# An antibody Fv against a Streptomyces winged helix-turn-helix regulator

## The covered surface

The binder covers a largely helical face of a winged helix-turn-helix transcriptional regulator from Streptomyces. Nonpolar side chains fill the middle of this face, and charged ones line its edges. The binder is an antibody Fv that reaches the surface mainly through its complementarity-determining regions (CDRs).

Target sequence: MVAVVAGPAVAGLGEQAGIADKWAVVVLFALSREPCRHGELVDLIGGVSRKVLTQTLRRLRGYGLVDRHAEAGKVEYVLTDLGRTLVKPIAVLTEWAHEHGAAVAGFQESKKD

Starting design: VH: EVQLVESGGALVQPGRSLRLSCAASGFTFSDYSMHWVRQAPGKGLEWVSGIDSLLGKTGYADSVKGRFTISRDNAKNSLYLQVNSLRAEDTALYYCVKDKHQYSFGGYGVKTLGYWGQGTLVTVSS VL: DIVMTQFPLSLPVTPGEPASISCRSSQSVKFLGAINVLDWYLQKPGQSPQLLIYLVSKRASGVPDRFSGSGSGTDFTLKISRVEAEDVGVYYCMQSGSPPTFGQGTRLEIK

A model of the two together, with the target as the first chain:
């Protein structure tokens, strides 16, 4: 529920920048907590395939939101300074969706012409 | 070096009130969500309340809703918990806790209890 | 509220041997419908709790690599590859959603 509501808002930004799917929001949030290796993201983010995650990371890197660091034989993904600017918007939308998601769902089911 | 020093715990009768305080240092206090966690003697841990850094949103465990109020004063680097209508089951060591991450959530969201104080003891006894 | 159940509640171990603690949640612990949010805390005798593992598998700063976490959905495990004397204490899992809730604790002791 929350991911669905937050996803469209970030997808709007993604359409302008060419990144339009729910996994972008989830990846950005996960990386806002700390840098992660690809396998750690697969384990952390339930329901994402390795292929979809790779595609999502490539797109986010292509728009300068995520960077790939190779250090001491380890490869990690991190938010760039630009990517970090999305943390507050995502947090605000997430809180709104949590507070109002049930109300929105109830309205849609009761909607009249 | 994160430091969290709790105070205000006391021995009190049921129905009374206390104000718990936590003095914080070693980090930019206003950037982080803060929490209270309690532990009854010989028992496990219970998250009591949190307050975020971003929107000032608060969260409470069902066991304390309506009786406890969390607040913060960023100018004084201080966290507070007003504990009203105290009951015997509120007897516990109350820890002040700093969230590990900036932009963590006191209300809805992911809470990572990264740094803990030594606790202040509240005993509710007739 | 999500109920967290730990098993076993008491865990006597021989130094140098592995240990494993299970944590089961009453419902999925996924934030945003996707991110598993499960932490482990250690409370050593006479001390405040300390963060050990967060986000299922991430070790907190200063935590030795003999500690590892795994799991998904409702079933999670903390493993210690070789128990040392300083590992004695009570281990708590916590789902970090809203509200966060702890398991009842697992007391690890040297036998």

Binder residues carry the prefix H: for the heavy chain or L: for the light chain, and target residues have no prefix. Numbering is sequential along each chain and follows no antibody scheme. All structures and binding outcomes described here are computed estimates, and none comes from an experiment.

In the starting design, CDR-H3 and CDR-L1 meet over F29. CDR-H2 lies along the helix bearing K88, E95 and E99, while CDR-L2 faces R33, E34, E40 and L44. Each candidate is built on and compared with the reference, the best design up to that point.

## The light-chain loops

The first candidate combines A to W at position L:34 with K to L at position L:58, and it is predicted to bind far more weakly. In the reference, L:A34 rests against V26 and forms a backbone-to-backbone hydrogen bond with G46. L:K58 lies against E34, hydrogen-bonds to the P35 backbone and forms a salt bridge with E40. The candidate has no reliable pose. Tryptophan may be too bulky for so close an approach, and leucine cannot make lysine's polar contacts, but the two effects cannot be separated.

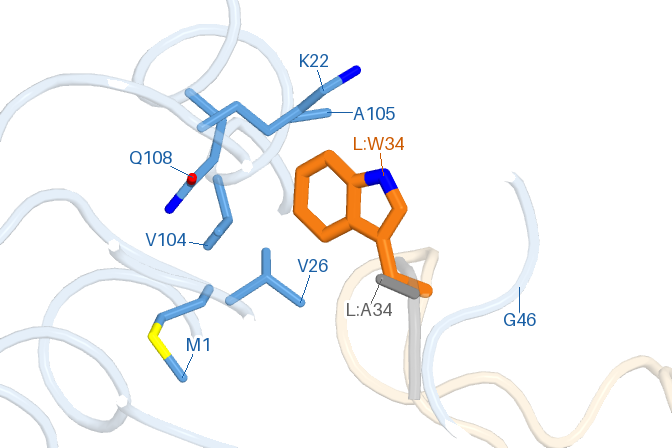
A to W at position L:34 is shown near K22, V26 and G46, with the old side chain in gray, the new one in orange and target residues in blue. Dashes in these pictures mark polar contacts in a single prediction; the text follows the consensus of the predictions, so the two can differ.

Pairing G to E at position L:33 with G to L at position L:97 is predicted to improve binding. Neither glycine has a persistent target contact. L:E33 accepts a hydrogen bond from the backbone of M1, L:L97 still makes no steady contact, and nearby L:I35 gains packing against I45. The new contacts may help, as may replacing flexible glycines, although neither change can be credited alone. Both are carried into the new reference.

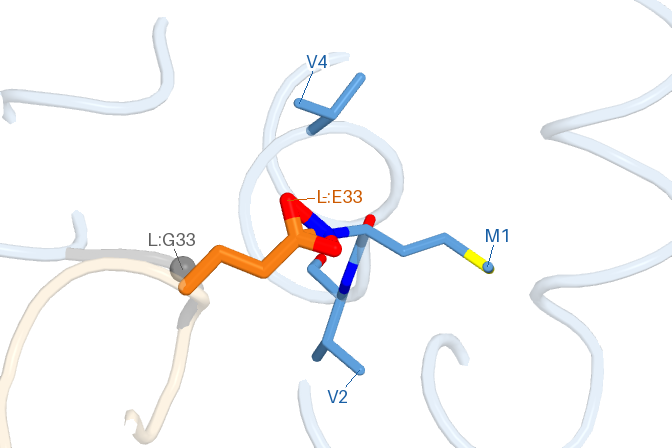
G to E at position L:33 is shown with M1, V2 and V4.

## Around F29, T94 and E40

With Y to H at position H:108, predicted binding is about the same. The tyrosine packs against T94 and H98 and makes a backbone hydrogen bond to E95, whereas histidine retains only the H98 packing. The lost contacts appear to contribute little, and tyrosine stays.

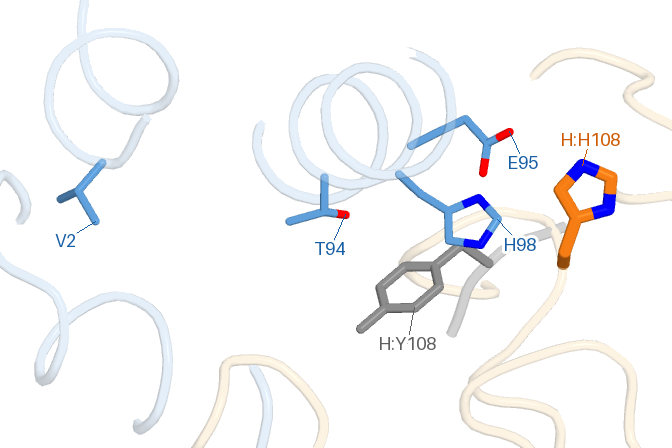
Y to H at position H:108 is shown with T94, E95 and H98.

A candidate with L to Q at position L:32 is predicted to bind worse. Leucine lies against both V26 and F29, while glutamine keeps V26 alone. A polar amide is probably a poor substitute for a branched hydrocarbon on this hydrophobic patch, and the reference is unchanged.

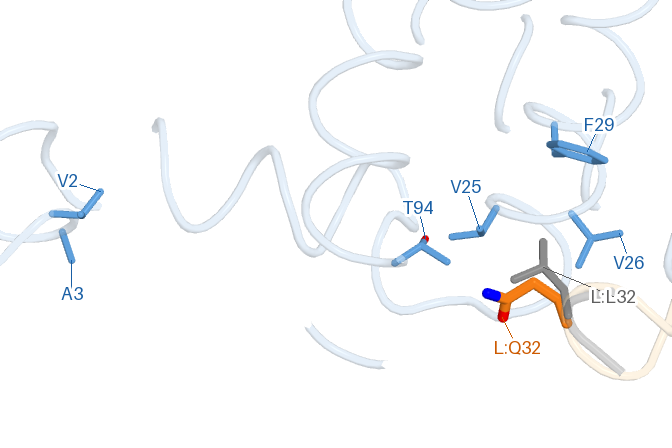
L to Q at position L:32 is shown with V25, V26 and F29.

Changing K to N at position L:58 has little effect on predicted binding. The salt bridge to E40 disappears, and the shorter, neutral asparagine finds no lasting partner. Elsewhere, H:L55 gains packing on K88 and A91, and H:H101 gains a hydrogen bond to R33. Packing is lost between L:I35 and I45 and between L:L55 and R33. The salt bridge may be worth little, or these shifts may offset its loss. Lysine is retained.

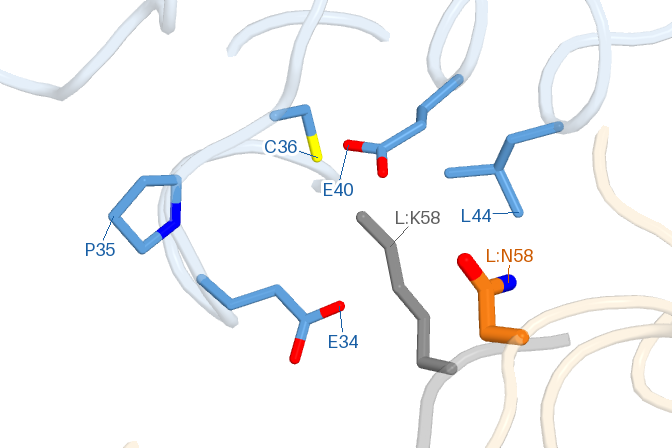
K to N at position L:58 is shown with E34, E40 and L44.

F to H at position L:31 also leaves predicted binding essentially level. Phenylalanine touches F29 and T94, and histidine keeps the F29 contact only. L:L55 also loses its packing on R33. A smaller, more polar ring seems adequate beside F29, but it offers no advantage and is not adopted.

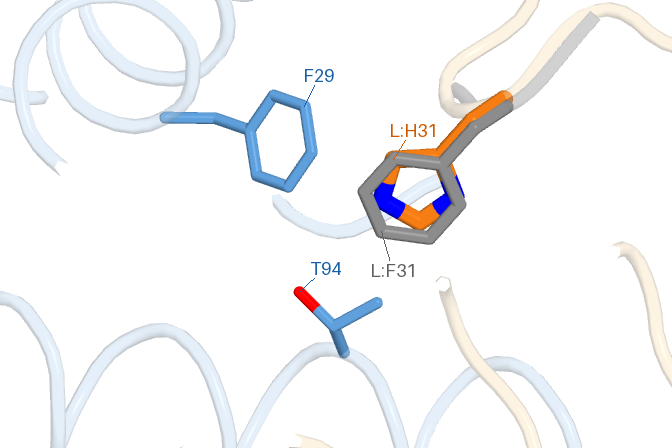
F to H at position L:31 is shown with F29 and T94.

## The V87 to E99 helix and CDR-L1

Together, Y to L at position H:103 and F to T at position L:31 are predicted to impair binding severely. In the reference, H:Y103 packs on V87 and K88, and L:F31 on F29 and T94. No dependable pose emerges for the candidate. Threonine, unlike histidine, has no ring to lay against F29, which may matter, but the simultaneous heavy-chain change leaves the cause open.

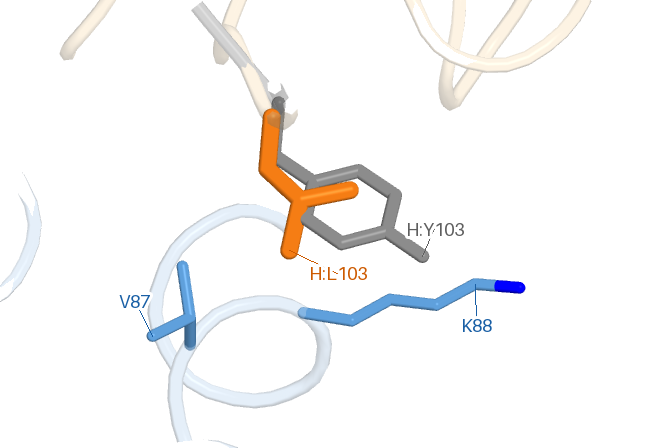
Y to L at position H:103 is shown with V87 and K88, with the variant laid onto the earlier design's pose.

The candidate carrying Y to G at position H:103 and G to R at position H:109 is predicted to bind more tightly. Glycine gives up the tyrosine's packing on V87 and K88 and only grazes S32 and V87. At H:109, where glycine has no steady contact, arginine forms a salt bridge with E95 and both hydrogen-bonds to and packs against H98. H:L55 gains K88 and A91, and H:H101 gains a hydrogen bond to R33. Packing is lost between H:Y108 and H98, L:I35 and I45, and L:L55 and R33.

A long, positive side chain suits this acidic stretch of helix, although its contribution is not isolated from that of the new glycine. In this combination, at least, the ring at H:103 is dispensable. Both changes enter the reference.

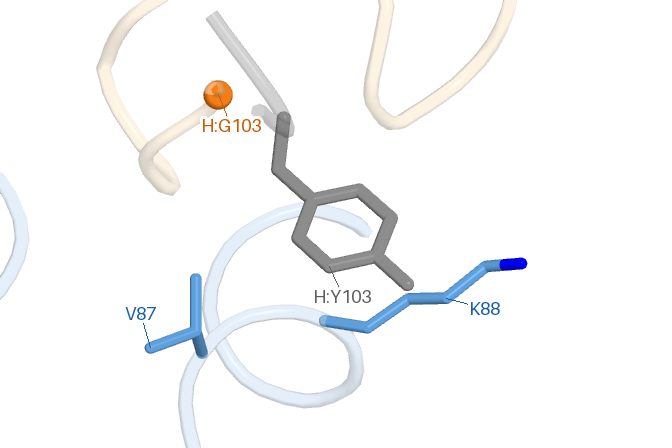
Y to G at position H:103 is shown with V87 and K88.

When K to G at position H:57 accompanies I to P at position L:35, the design is predicted to bind much worse. H:K57 packs on E95 and forms salt bridges with E95 and E99, while L:I35 covers V26, F29 and L44. The candidate cannot be placed on the target with confidence. Glycine removes the charge pairing, and proline may both reduce hydrophobic packing and distort CDR-L1. Either could account for the result.

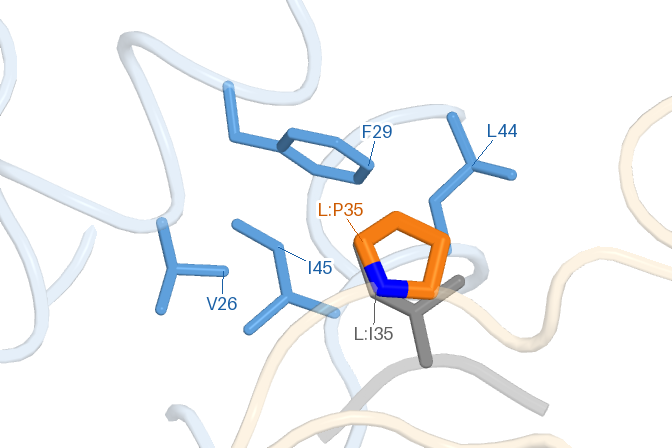
I to P at position L:35 is shown with V26, F29, L44 and I45.

L to Q at position H:54 is predicted to impair binding. Leucine packs against V87 and K88, whereas glutamine merely brushes K88. Its neighbor H:L55 loses K88 and A91, and H:S104 loses its packing on S32, although L:I35 regains I45. Despite the charge on K88, this site appears to favor a nonpolar partner, plausibly because valine and the lysine's hydrocarbon stem form its surface. Leucine stays.

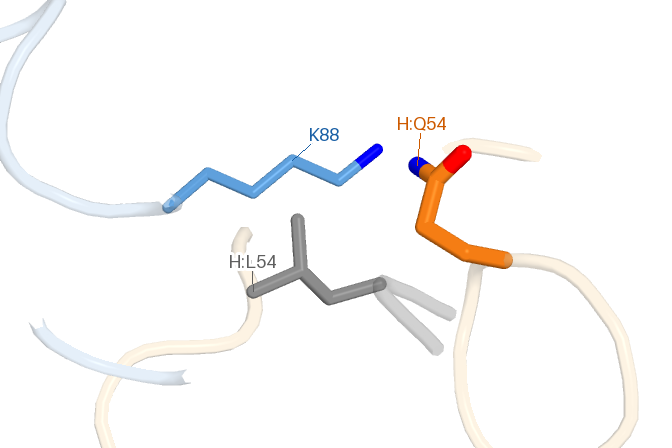
L to Q at position H:54 is shown with K88, with the old binder laid onto the new pose.

## Around S32, R33 and E34

Predicted binding holds steady with K to R at position L:58. In the current reference, the lysine pairs with E34. Arginine packs against E34 and forms salt bridges with both E34 and E40. The added contacts bring no clear benefit, perhaps because water competes for these charges, so the change is not kept.

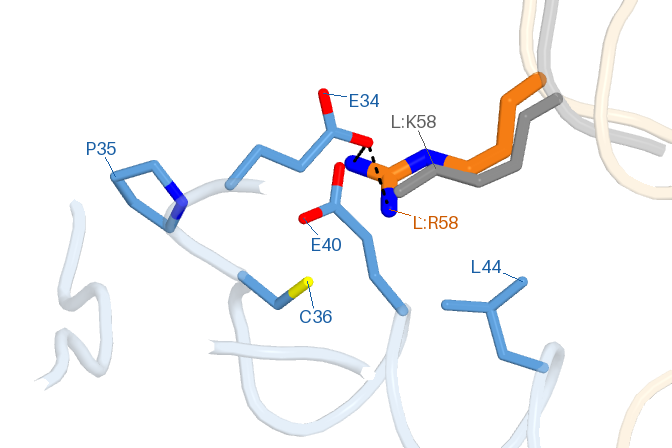
K to R at position L:58 is shown with E34, E40 and L44.

A candidate with Q to P at position H:102 is predicted to bind better. Glutamine has no stable target contact, and proline makes only a glancing one with R33. The larger differences lie elsewhere: H:S104 trades packing on S32 for a hydrogen bond, the H:G107 backbone hydrogen-bonds to E95, and H:L55 reaches V92. Meanwhile, H:K57 loses its salt bridge to E95 and H:Y108 its packing on that residue. Proline restricts the backbone, so it may hold CDR-H3 in a shape that fits the target. This candidate becomes the reference.

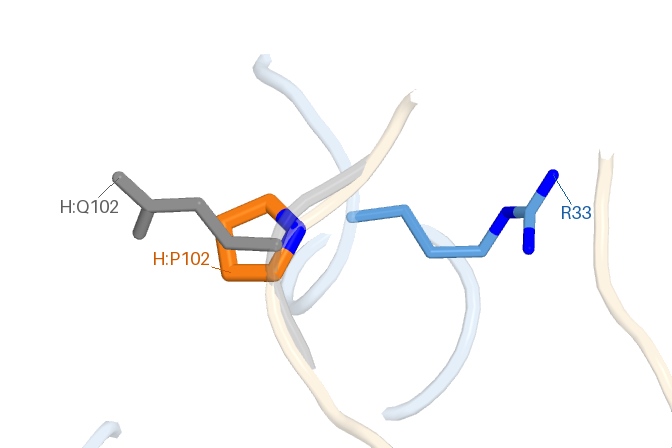
Q to P at position H:102 is shown with R33.

With F to W at position H:105, the design is predicted to bind more weakly. Phenylalanine sits among L28, F29, V87, I90 and A91. Tryptophan keeps most of these, exchanges L28 for V25 and adds a hydrogen bond to S32. However, H:L54 loses V87, and H:L55 loses K88 and A91. The larger ring probably fits the pocket less well and shifts CDR-H2 away from its helix. Phenylalanine remains.

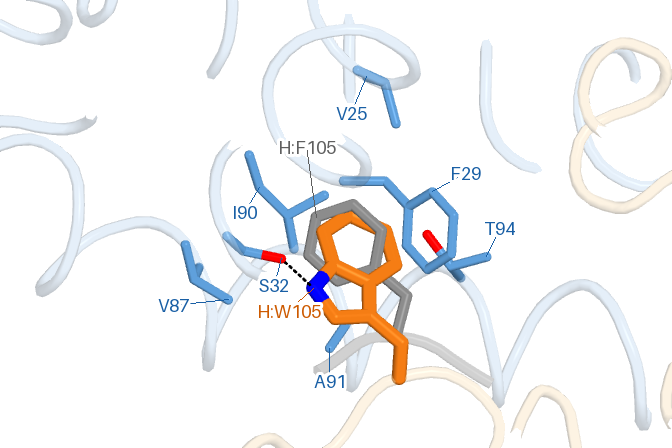
F to W at position H:105 is shown with V25, F29, S32, V87, I90 and A91.

Tested on the reference containing H:P102, K to R at position L:58 makes no appreciable difference to predicted binding. Arginine again bridges to both E34 and E40, where lysine pairs with E34 alone. The extra charge pairing still seems to add little, and lysine is retained.

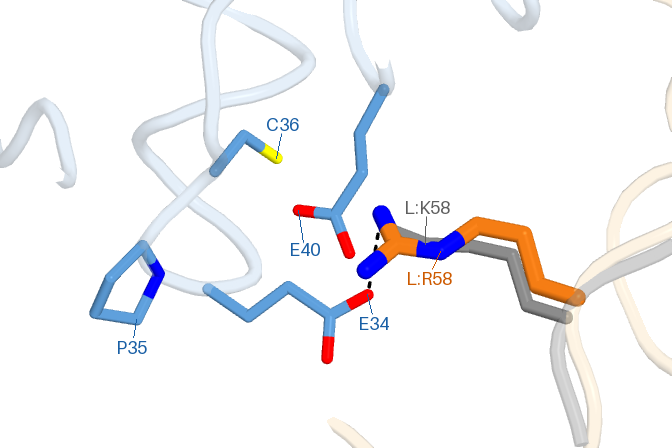
K to R at position L:58 is shown with E34, P35, C36 and E40.

## The resulting design

The best design overall carries L:E33, L:L97, H:P102, H:G103 and H:R109. It is predicted to bind far better than the starting design, and its interface is modelled with confidence.

Final design: VH: EVQLVESGGALVQPGRSLRLSCAASGFTFSDYSMHWVRQAPGKGLEWVSGIDSLLGKTGYADSVKGRFTISRDNAKNSLYLQVNSLRAEDTALYYCVKDKHPGSFGGYRVKTLGYWGQGTLVTVSS VL: DIVMTQFPLSLPVTPGEPASISCRSSQSVKFLEAINVLDWYLQKPGQSPQLLIYLVSKRASGVPDRFSGSGSGTDFTLKISRVEAEDVGVYYCMQSLSPPTFGQGTRLEIK

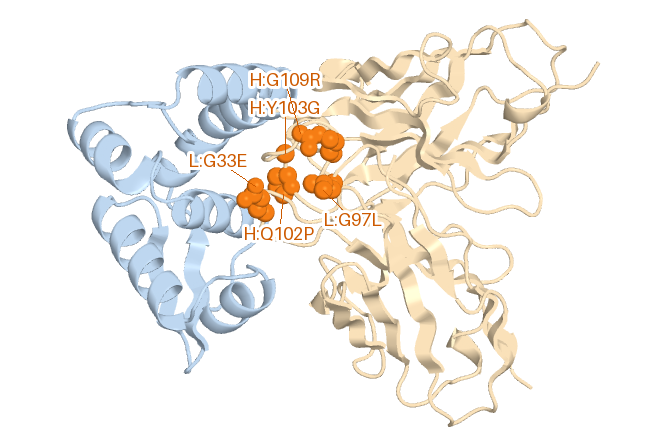
The whole final complex is shown with the target in pale blue, the binder in pale orange and the side chains that differ from the start as orange spheres.

## What this target wants from a binder

The predictions favor well-fitted nonpolar side chains across the center of the site. H:F105 fills the pocket formed by L28, F29, V87, I90 and A91, where phenylalanine is preferred to tryptophan. L:L32 and L:I35 cover V26 and F29, with the isoleucine extending to L44 and I45. H:L54 and H:L55 lie along the helix from V87 to E95. At L:31, either phenylalanine or histidine serves against F29.

Polar contacts surround this core. The favored design places positive side chains, H:R109 and H:K57, opposite E95 and E99, and hydrogen-bonds to S32, R33 and E34 through H:S104 and H:H101. Proline at H:102 is favored, probably for its effect on loop shape. Position L:58 is permissive, with asparagine and arginine each performing about as well as lysine.

The predictions argue against glutamine at L:32 or H:54 and against enlarging H:F105. Evidence from paired changes is less certain, but it suggests caution with bulk at L:34, proline at L:35, loss of charge at H:57, and leucine at H:103 combined with threonine at L:31. Additional contacts alone do not ensure tighter predicted binding, particularly when they come at the expense of existing hydrophobic packing.